Side-chain substitutions in a nanobody designed against a LytTR family regulator

The target is a LytTR family transcriptional regulator from Bacillota, possibly a single domain of it: MKIEIKIDETAKEPRLIIMTDRITDEVERITRLIGEIGEEPADGETGPPGESAPGFIAGFSEDRAVLLPTADIIRVYSSGGKVYAQTRGGEFTLRLRLYELESRLCGNGEGFVRISNSEIINLNQAESFDLSLAGTIMVMLKNGDAAYVSRRYVSKIKRVLGI

The starting binder is a nanobody of 124 residues: QVQLQESGGGLVQAGGSLKLSCTASGLVSSIKKMGWFRQIARKKREFVASILLAIGFRNYLDSVKGRFIISRDDAKNTLYLQMNSLKPEDTAVYYCAAATPSGKFHLRGGYDYWGQGTQVTVSS

The two are predicted to dock like this:
Amino acid sequence: MKIEIKIDETAKEPRLIIMTDRITDEVERITRLIGEIGEEPADGETGPPGESAPGFIAGFSEDRAVLLPTADIIRVYSSGGKVYAQTRGGEFTLRLRLYELESRLCGNGEGFVRISNSEIINLNQAESFDLSLAGTIMVMLKNGDAAYVSRRYVSKIKRVLGI
Amino acid sequence: QVQLQESGGGLVQAGGSLKLSCTASGLVSSIKKMGWFRQIARKKREFVASILLAIGFRNYLDSVKGRFIISRDDAKNTLYLQMNSLKPEDTAVYYCAAATPSGKFHLRGGYDYWGQGTQVTVSS
Repeated sequence: MKIEIKIDETAKEPRLIIMTDRITDEVERITRLIGEIGEEPADGETGPPGESAPGFIAGFSEDRAVLLPTADIIRVYSSGGKVYAQTRGGEFTLRLRLYELESRLCGNGEGFVRISNSEIINLNQAESFDLSLAGTIMVMLKNGDAAYVSRRYVSKIKRVLGI
Repeated sequence: QVQLQESGGGLVQAGGSLKLSCTASGLVSSIKKMGWFRQIARKKREFVASILLAIGFRNYLDSVKGRFIISRDDAKNTLYLQMNSLKPEDTAVYYCAAATPSGKFHLRGGYDYWGQGTQVTVSS
């Protein structure tokens, strides 16, 4: 692997570009490591919870790897043996299992919460929770989609809401 | 059942800071969410910040994110809004709000109790 740094005087922030003919295990590993660098929380005694440094998750679309800012993720879900992140800019596959994503996203104050065996939502992208339904809680997301809390997770979500 | 009282408003120069307080009394154990709203003259009341009391999850209006900090002192039943890097556009009456939801839980709306408001004026 060759590393090159280009200086662009107009850049507002650094960009990382991996030039590759295909997504190899090496490329996935590098992308994961770089994403982990962005997960360092801001250590501040005066900082609010959930105001840590922005995190990133590696997302894949066709033959591209993209660092997805976690703040842009609406939800993460598994379907058909694959794991996906839905964002405002599109949908991406993830190379992490849902339990690994739960470990990275939930409990760090960023507002992610697991709502079923197959889904994690971002509270920053949620509008409301309807608790009137039997056996579930319906979550209306800001993009107009609905997500449903599975029965096993209802009590946990009630605890999150303080209900 | 729940009473809210704001304090800490006033006049401040642009670039300055101000800290608002909101003390809750009455049936405070029923409160699940608190927030700050503001009203600029002749405009609708605008969401500023909120906090879910159970887990401390905070939500902000995009234009104040990074400048305003919502926090709470559970022992005093007091909600705070630390406002830094104030701009003339932040001039408004600021209201404290509390929610006691039972059927539908809104993250940015659905507030049942409101304070009287406190004026914040930011001069250029």

Residues are numbered sequentially along each chain, without an antibody numbering scheme. All structures and outcomes here are computed, and none has been tested experimentally.

The site includes a target strand running from Glu127 to Asp130, nearby loops, and the end of a helix at Val160 and Leu161. The binder's CDR3 lies along the strand, CDR2 meets Gly111, Leu123, Asn124 and Val160, and CDR1 reaches Gly162. Each variant is built on and compared with the template, the best design so far.

The first variant combines Lys32Tyr and Arg58Gln. Lys32, in CDR1, rests against target Gly162 and hydrogen-bonds to its backbone, while Arg58, in CDR2, only grazes target Pro49 and Asn124. Under these substitutions, the interface is predicted to weaken. The variant has no reliable docked position, and neither change can be singled out. The starting design remains the template.

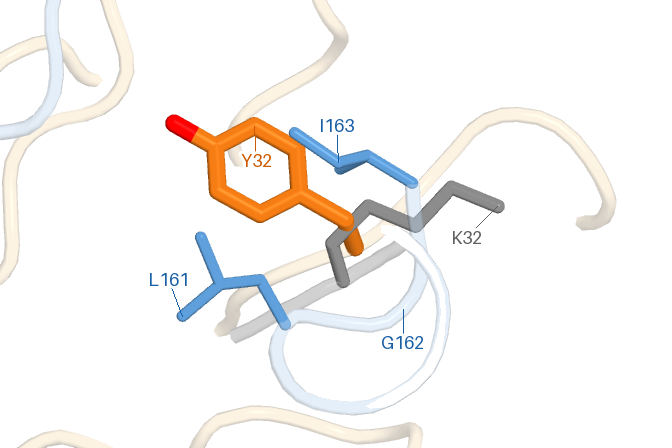
Lys32Tyr beside target Leu161, Gly162 and Ile163, with the old side chain gray, the new one orange and the target's residues blue. In every panel, a dashed line is a polar contact in that particular model; the text goes by what most predictions agree on, which may be fewer bonds.

Next come Val28Thr and Leu107Ile. Val28, in CDR1, has no lasting target contact. Leu107, in CDR3, sits against target Leu123, Ala126 and Phe129 and forms a backbone hydrogen bond with Glu127. Following these changes, the binder is expected to bind more tightly. Thr28 stays clear of the target. Ile107 keeps the bond and trades contact with Leu123 for contact with Glu127, while binder Asn59 gains a hydrogen bond to target Asn124. Isoleucine's β-branched shape may suit strand pairing, though its effect is not isolated. Both substitutions enter the template.

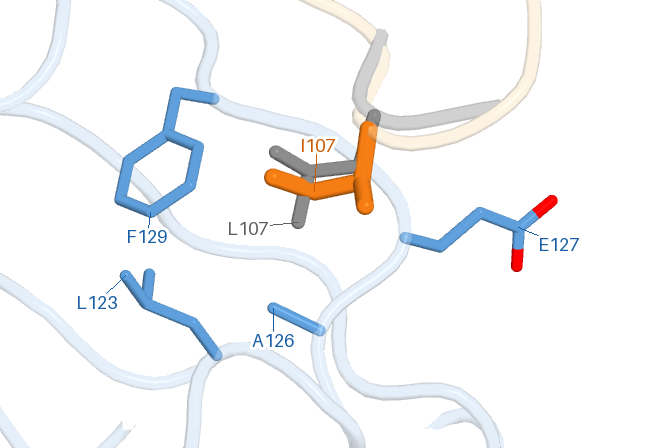
Leu107Ile with target Leu123, Ala126, Glu127 and Phe129.

Ile107His replaces the isoleucine now lying against target Ala126, Glu127 and Phe129. Predicted affinity worsens sharply. No dependable complex emerges, perhaps because a flat, polar ring fits this largely hydrophobic spot poorly. Ile107 stays.

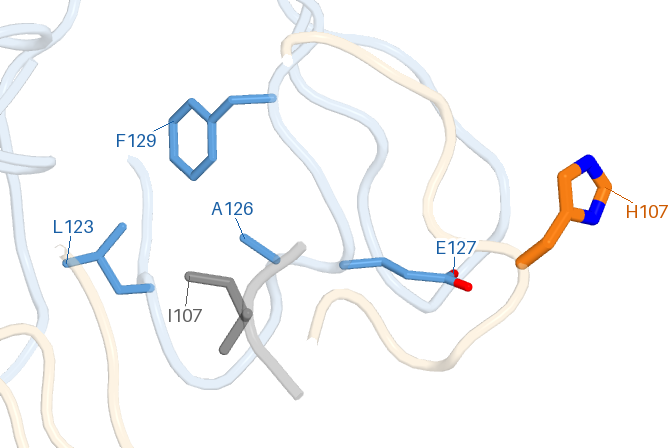
Ile107His, overlaid on the template's pose, with target Leu123, Ala126, Glu127 and Phe129.

Arg58Tyr changes a residue with no steady target contact in this template. For this variant, the modelled interface binds worse. Tyr58 reaches target Pro49 and Gly50, and binder framework residue Ile69 touches Pro48. These added contacts do not explain the loss, but they show that touching more of the target need not help. Arg58 is retained.

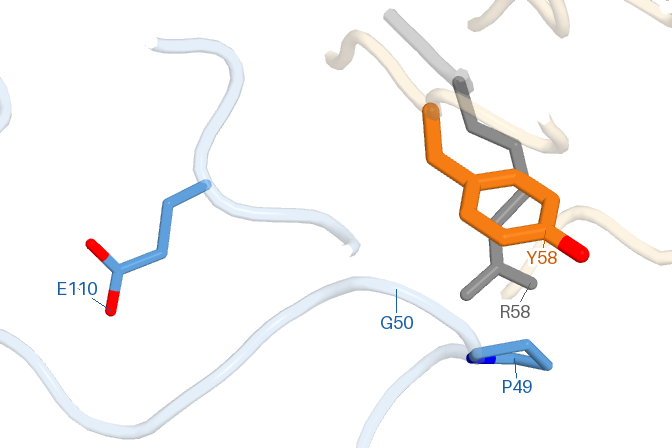
Arg58Tyr with target Pro49, Gly50 and Glu110.

Lys32Leu and Ile107Phe together alter the contact with target Gly162 and the one with Ala126, Glu127 and Phe129. When you put both into the binder, predicted affinity falls steeply. The binder cannot be placed with confidence. Leucine lacks a side-chain hydrogen-bond donor and phenylalanine may be too bulky, so either could be responsible. Neither is kept.

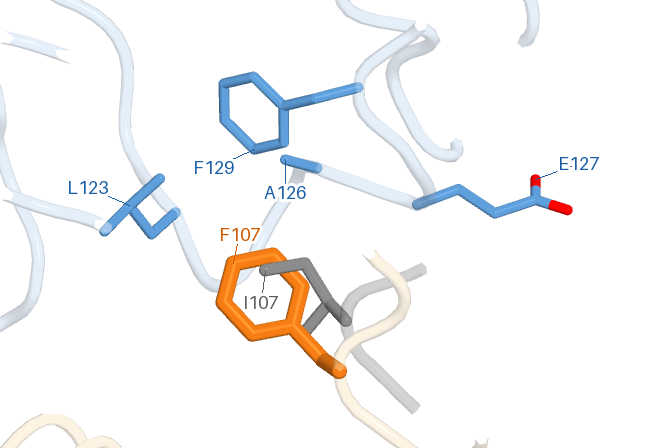
Ile107Phe with target Leu123, Ala126, Glu127 and Phe129.

Gly103Leu adds a side chain to a CDR3 residue whose backbone hydrogen-bonds with that of target Leu131. With this substitution, the modelled binder appears to bind more tightly. Leu103 preserves the bond and also nestles against Leu131. Binder Lys104 moves its contact from target Ser128 to Asp130, binder Phe105 gains contact with Phe129, and the Asn59 bond to Asn124 disappears. Hydrophobic contact between the leucines, perhaps with a stiffer loop, probably accounts for the gain. Leu103 joins the template.

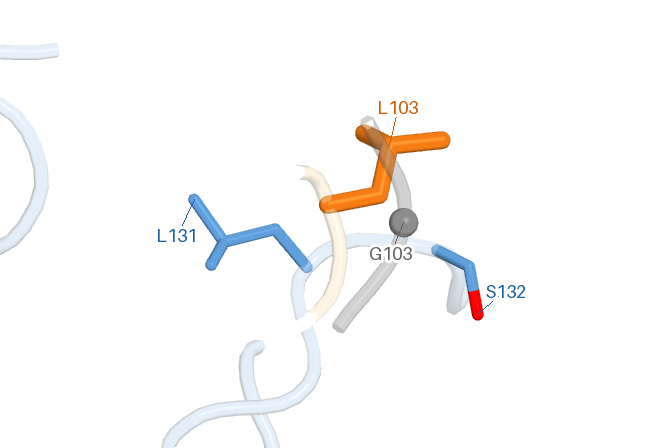
Gly103Leu with target Leu131 and Ser132.

Arg108Ser removes a positive charge in CDR3 that sits near the likewise positive target Lys142. Under this substitution, the predicted interface becomes weaker. Ser108 makes no persistent target contact. Relieving repulsion would ordinarily help, so the contacts leave this result unexplained. Arg108 stays.

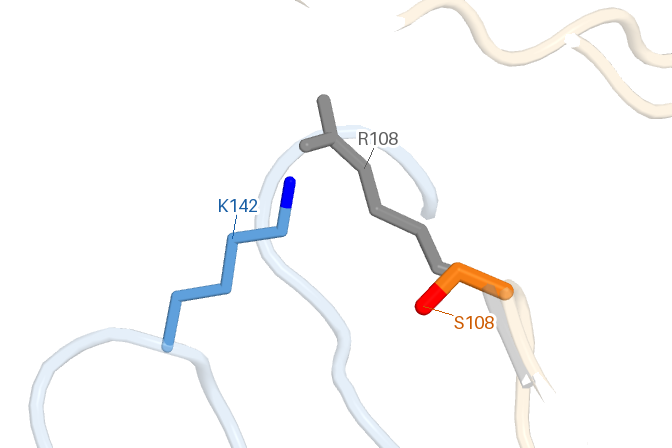
Arg108Ser with target Lys142.

Leu52His alters a CDR2 residue that only brushes target Leu123 and Val160. Following this change, the binder is expected to bind far less tightly. Its placement becomes uncertain. A polar ring may be hard to accommodate beside these hydrophobic residues, or leucine may support the loop's shape. The template keeps Leu52.

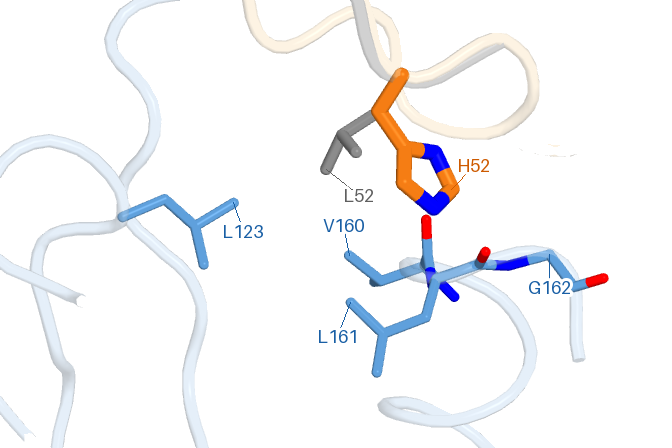
Leu52His, overlaid on the template's pose, with target Leu123, Val160, Leu161 and Gly162.

Phe57Ile replaces the CDR2 ring that covers target Gly111, Leu123 and Asn124. Computed affinity worsens greatly. Ile57 retains only the Gly111 contact, suggesting that hydrophobicity is insufficient without the reach and flat face of a ring. Phe57 remains.

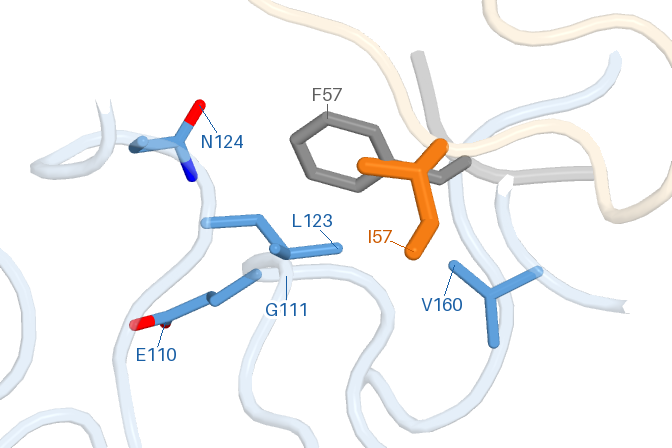
Phe57Ile with target Glu110, Gly111, Leu123, Asn124 and Val160.

Phe105Gly removes a CDR3 side chain that lies against target Phe129 and Leu161, at a position whose backbone hydrogen-bonds with Phe129. For this variant, the interface is predicted to bind much worse. No trustworthy binding mode is found. Glycine could still make the backbone bond, so the likely causes are lost hydrophobic packing and a floppier loop. Phe105 stays.

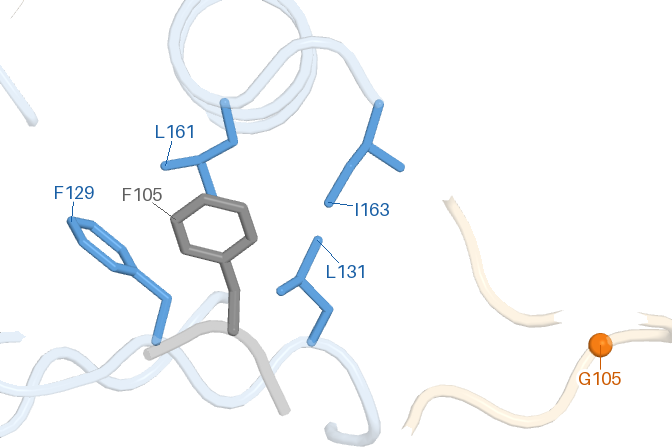
Phe105Gly, overlaid on the template's pose, with target Phe129, Leu131, Leu161 and Ile163.

Asn59Tyr changes a CDR2 residue that now only skims target Asn124. When you put tyrosine here, predicted affinity roughly holds. Tyr59 hydrogen-bonds to target Lys142, but such a bond may do little more than replace bonds to water. The template keeps Asn59.

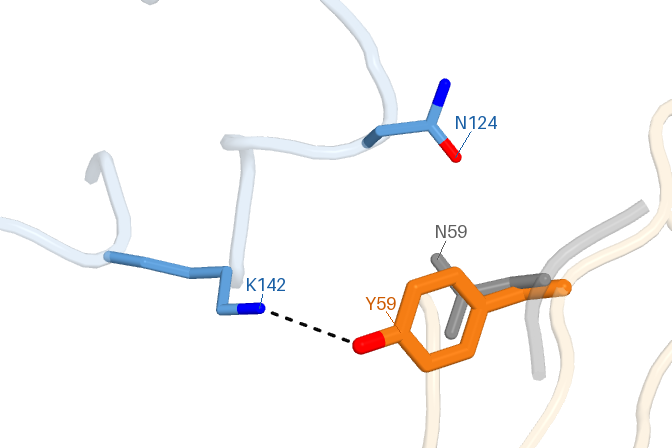
Asn59Tyr with target Asn124 and Lys142.

Phe57His puts a different ring where phenylalanine meets target Gly111, Leu123 and Asn124. With this substitution, the modelled binder appears to bind less tightly. The binder shifts on the target. His57 touches Gly111 and Leu123, and both it and binder Asn59 hydrogen-bond to Asn124. The loss is milder than with isoleucine, suggesting that a ring helps and that a larger, nonpolar one fits better. Phe57 is retained.

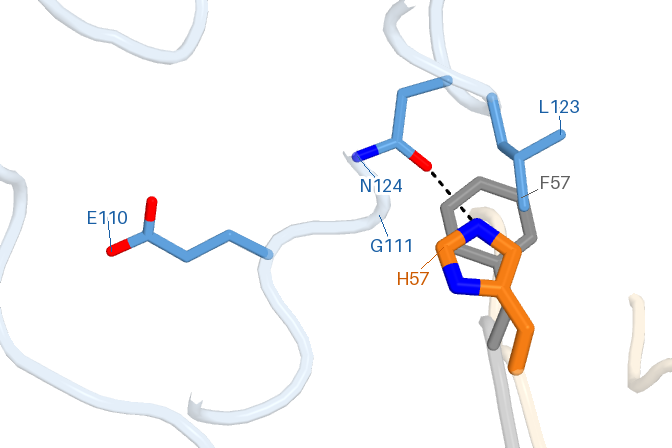
Phe57His with target Glu110, Gly111, Leu123 and Asn124.

Ile107His is now tried in the template carrying Leu103, where Ile107 touches target Ala126 and Phe129 and keeps its backbone bond with Glu127. Under this substitution, the predicted interface becomes far weaker. Again no reliable complex forms, which supports the inference that this spot prefers an aliphatic side chain. The template is unchanged.

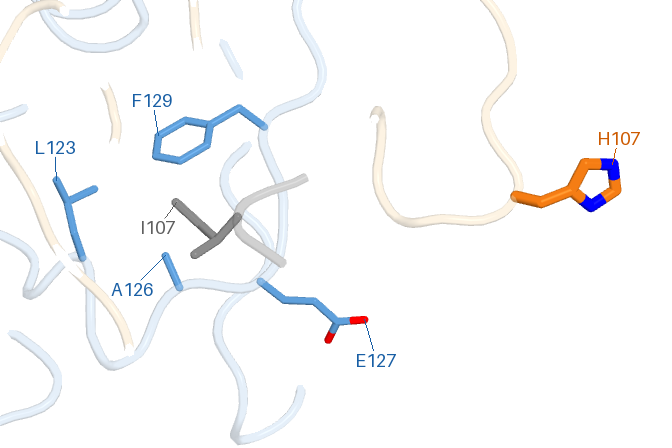
Ile107His, overlaid on the pose of the Leu103 template, with target Leu123, Ala126, Glu127 and Phe129.

Lys32Asn shortens and neutralizes the side chain that contacts target Gly162 and bonds to its backbone. Following this change, the binder is expected to bind much more tightly. Asn32 still touches Gly162 but hydrogen-bonds to the backbone of Leu161 instead, and binder Phe105 regains a contact with target Ile163 that the starting design has. A short amide may hold the helix end more closely than a long, flexible lysine. Asn32 enters the template.

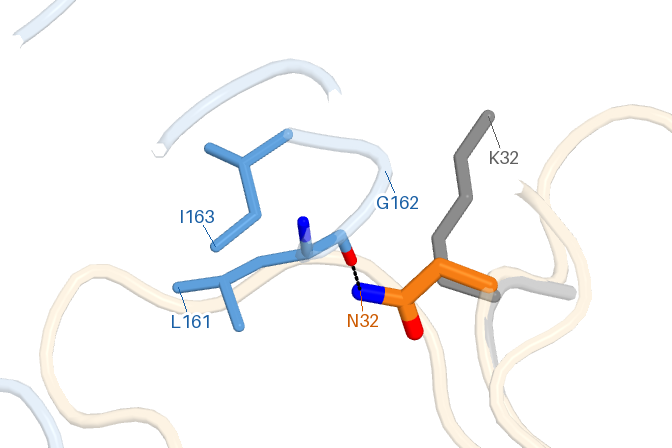
Lys32Asn with target Leu161, Gly162 and Ile163.

Phe105Asn and Arg108Ile change both the ring seated against target Phe129, Leu161 and Ile163 and the charge near Lys142. Predicted affinity worsens sharply, and the docking becomes unreliable. Losing the ring is a plausible cause, given the glycine result, but replacing Arg108 with serine also hurts, so both may contribute. Neither is adopted.

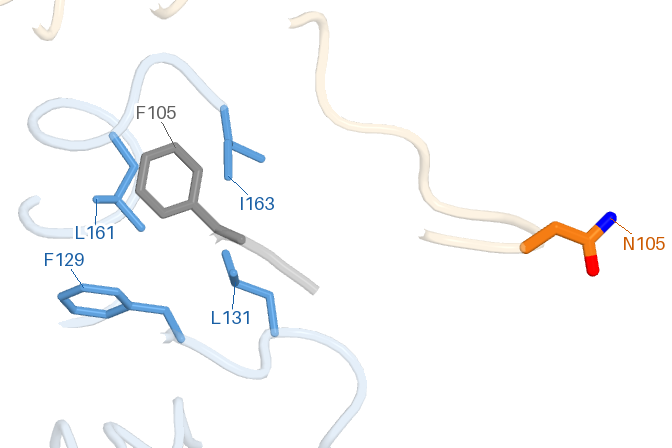
Phe105Asn, overlaid on the template's pose, with target Phe129, Leu131, Leu161 and Ile163.

The best design overall carries Val28Thr, Lys32Asn, Gly103Leu and Leu107Ile: QVQLQESGGGLVQAGGSLKLSCTASGLTSSINKMGWFRQIARKKREFVASILLAIGFRNYLDSVKGRFIISRDDAKNTLYLQMNSLKPEDTAVYYCAAATPSLKFHIRGGYDYWGQGTQVTVSS

It is predicted to bind far better than the starting design, and its interface is modelled with confidence. In this complex, binder Lys104 forms a salt bridge with target Asp130, Pro101 touches Ile163, and Leu103 also reaches Ser132.

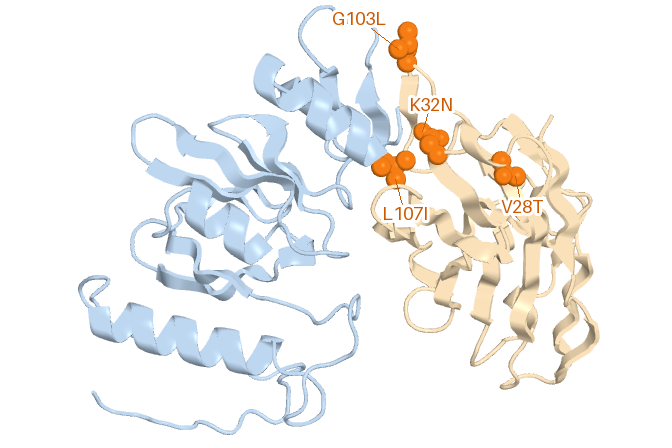
The whole final complex, with the target pale blue, the binder pale orange and the side chains that differ from the start as orange spheres.

For this target, the predictions favor a CDR3 whose backbone at positions 103, 105 and 107 pairs with target Leu131, Phe129 and Glu127. Each of these binder positions does best with a hydrophobic side chain: leucine at 103, phenylalanine at 105, and a branched aliphatic residue such as isoleucine at 107. They also favor a short hydrogen-bond donor at binder position 32, facing the target's helix end, and phenylalanine at 57, covering target Gly111, Leu123 and Asn124. Binder Leu52, Arg58 and Arg108 are worth keeping despite their sparse or seemingly unfavorable contacts, while position 59 tolerates tyrosine. The predictions argue against histidine at 52, 57 or 107, against losing the ring at 57 or 105, and against assuming that an extra contact or hydrogen bond means tighter binding.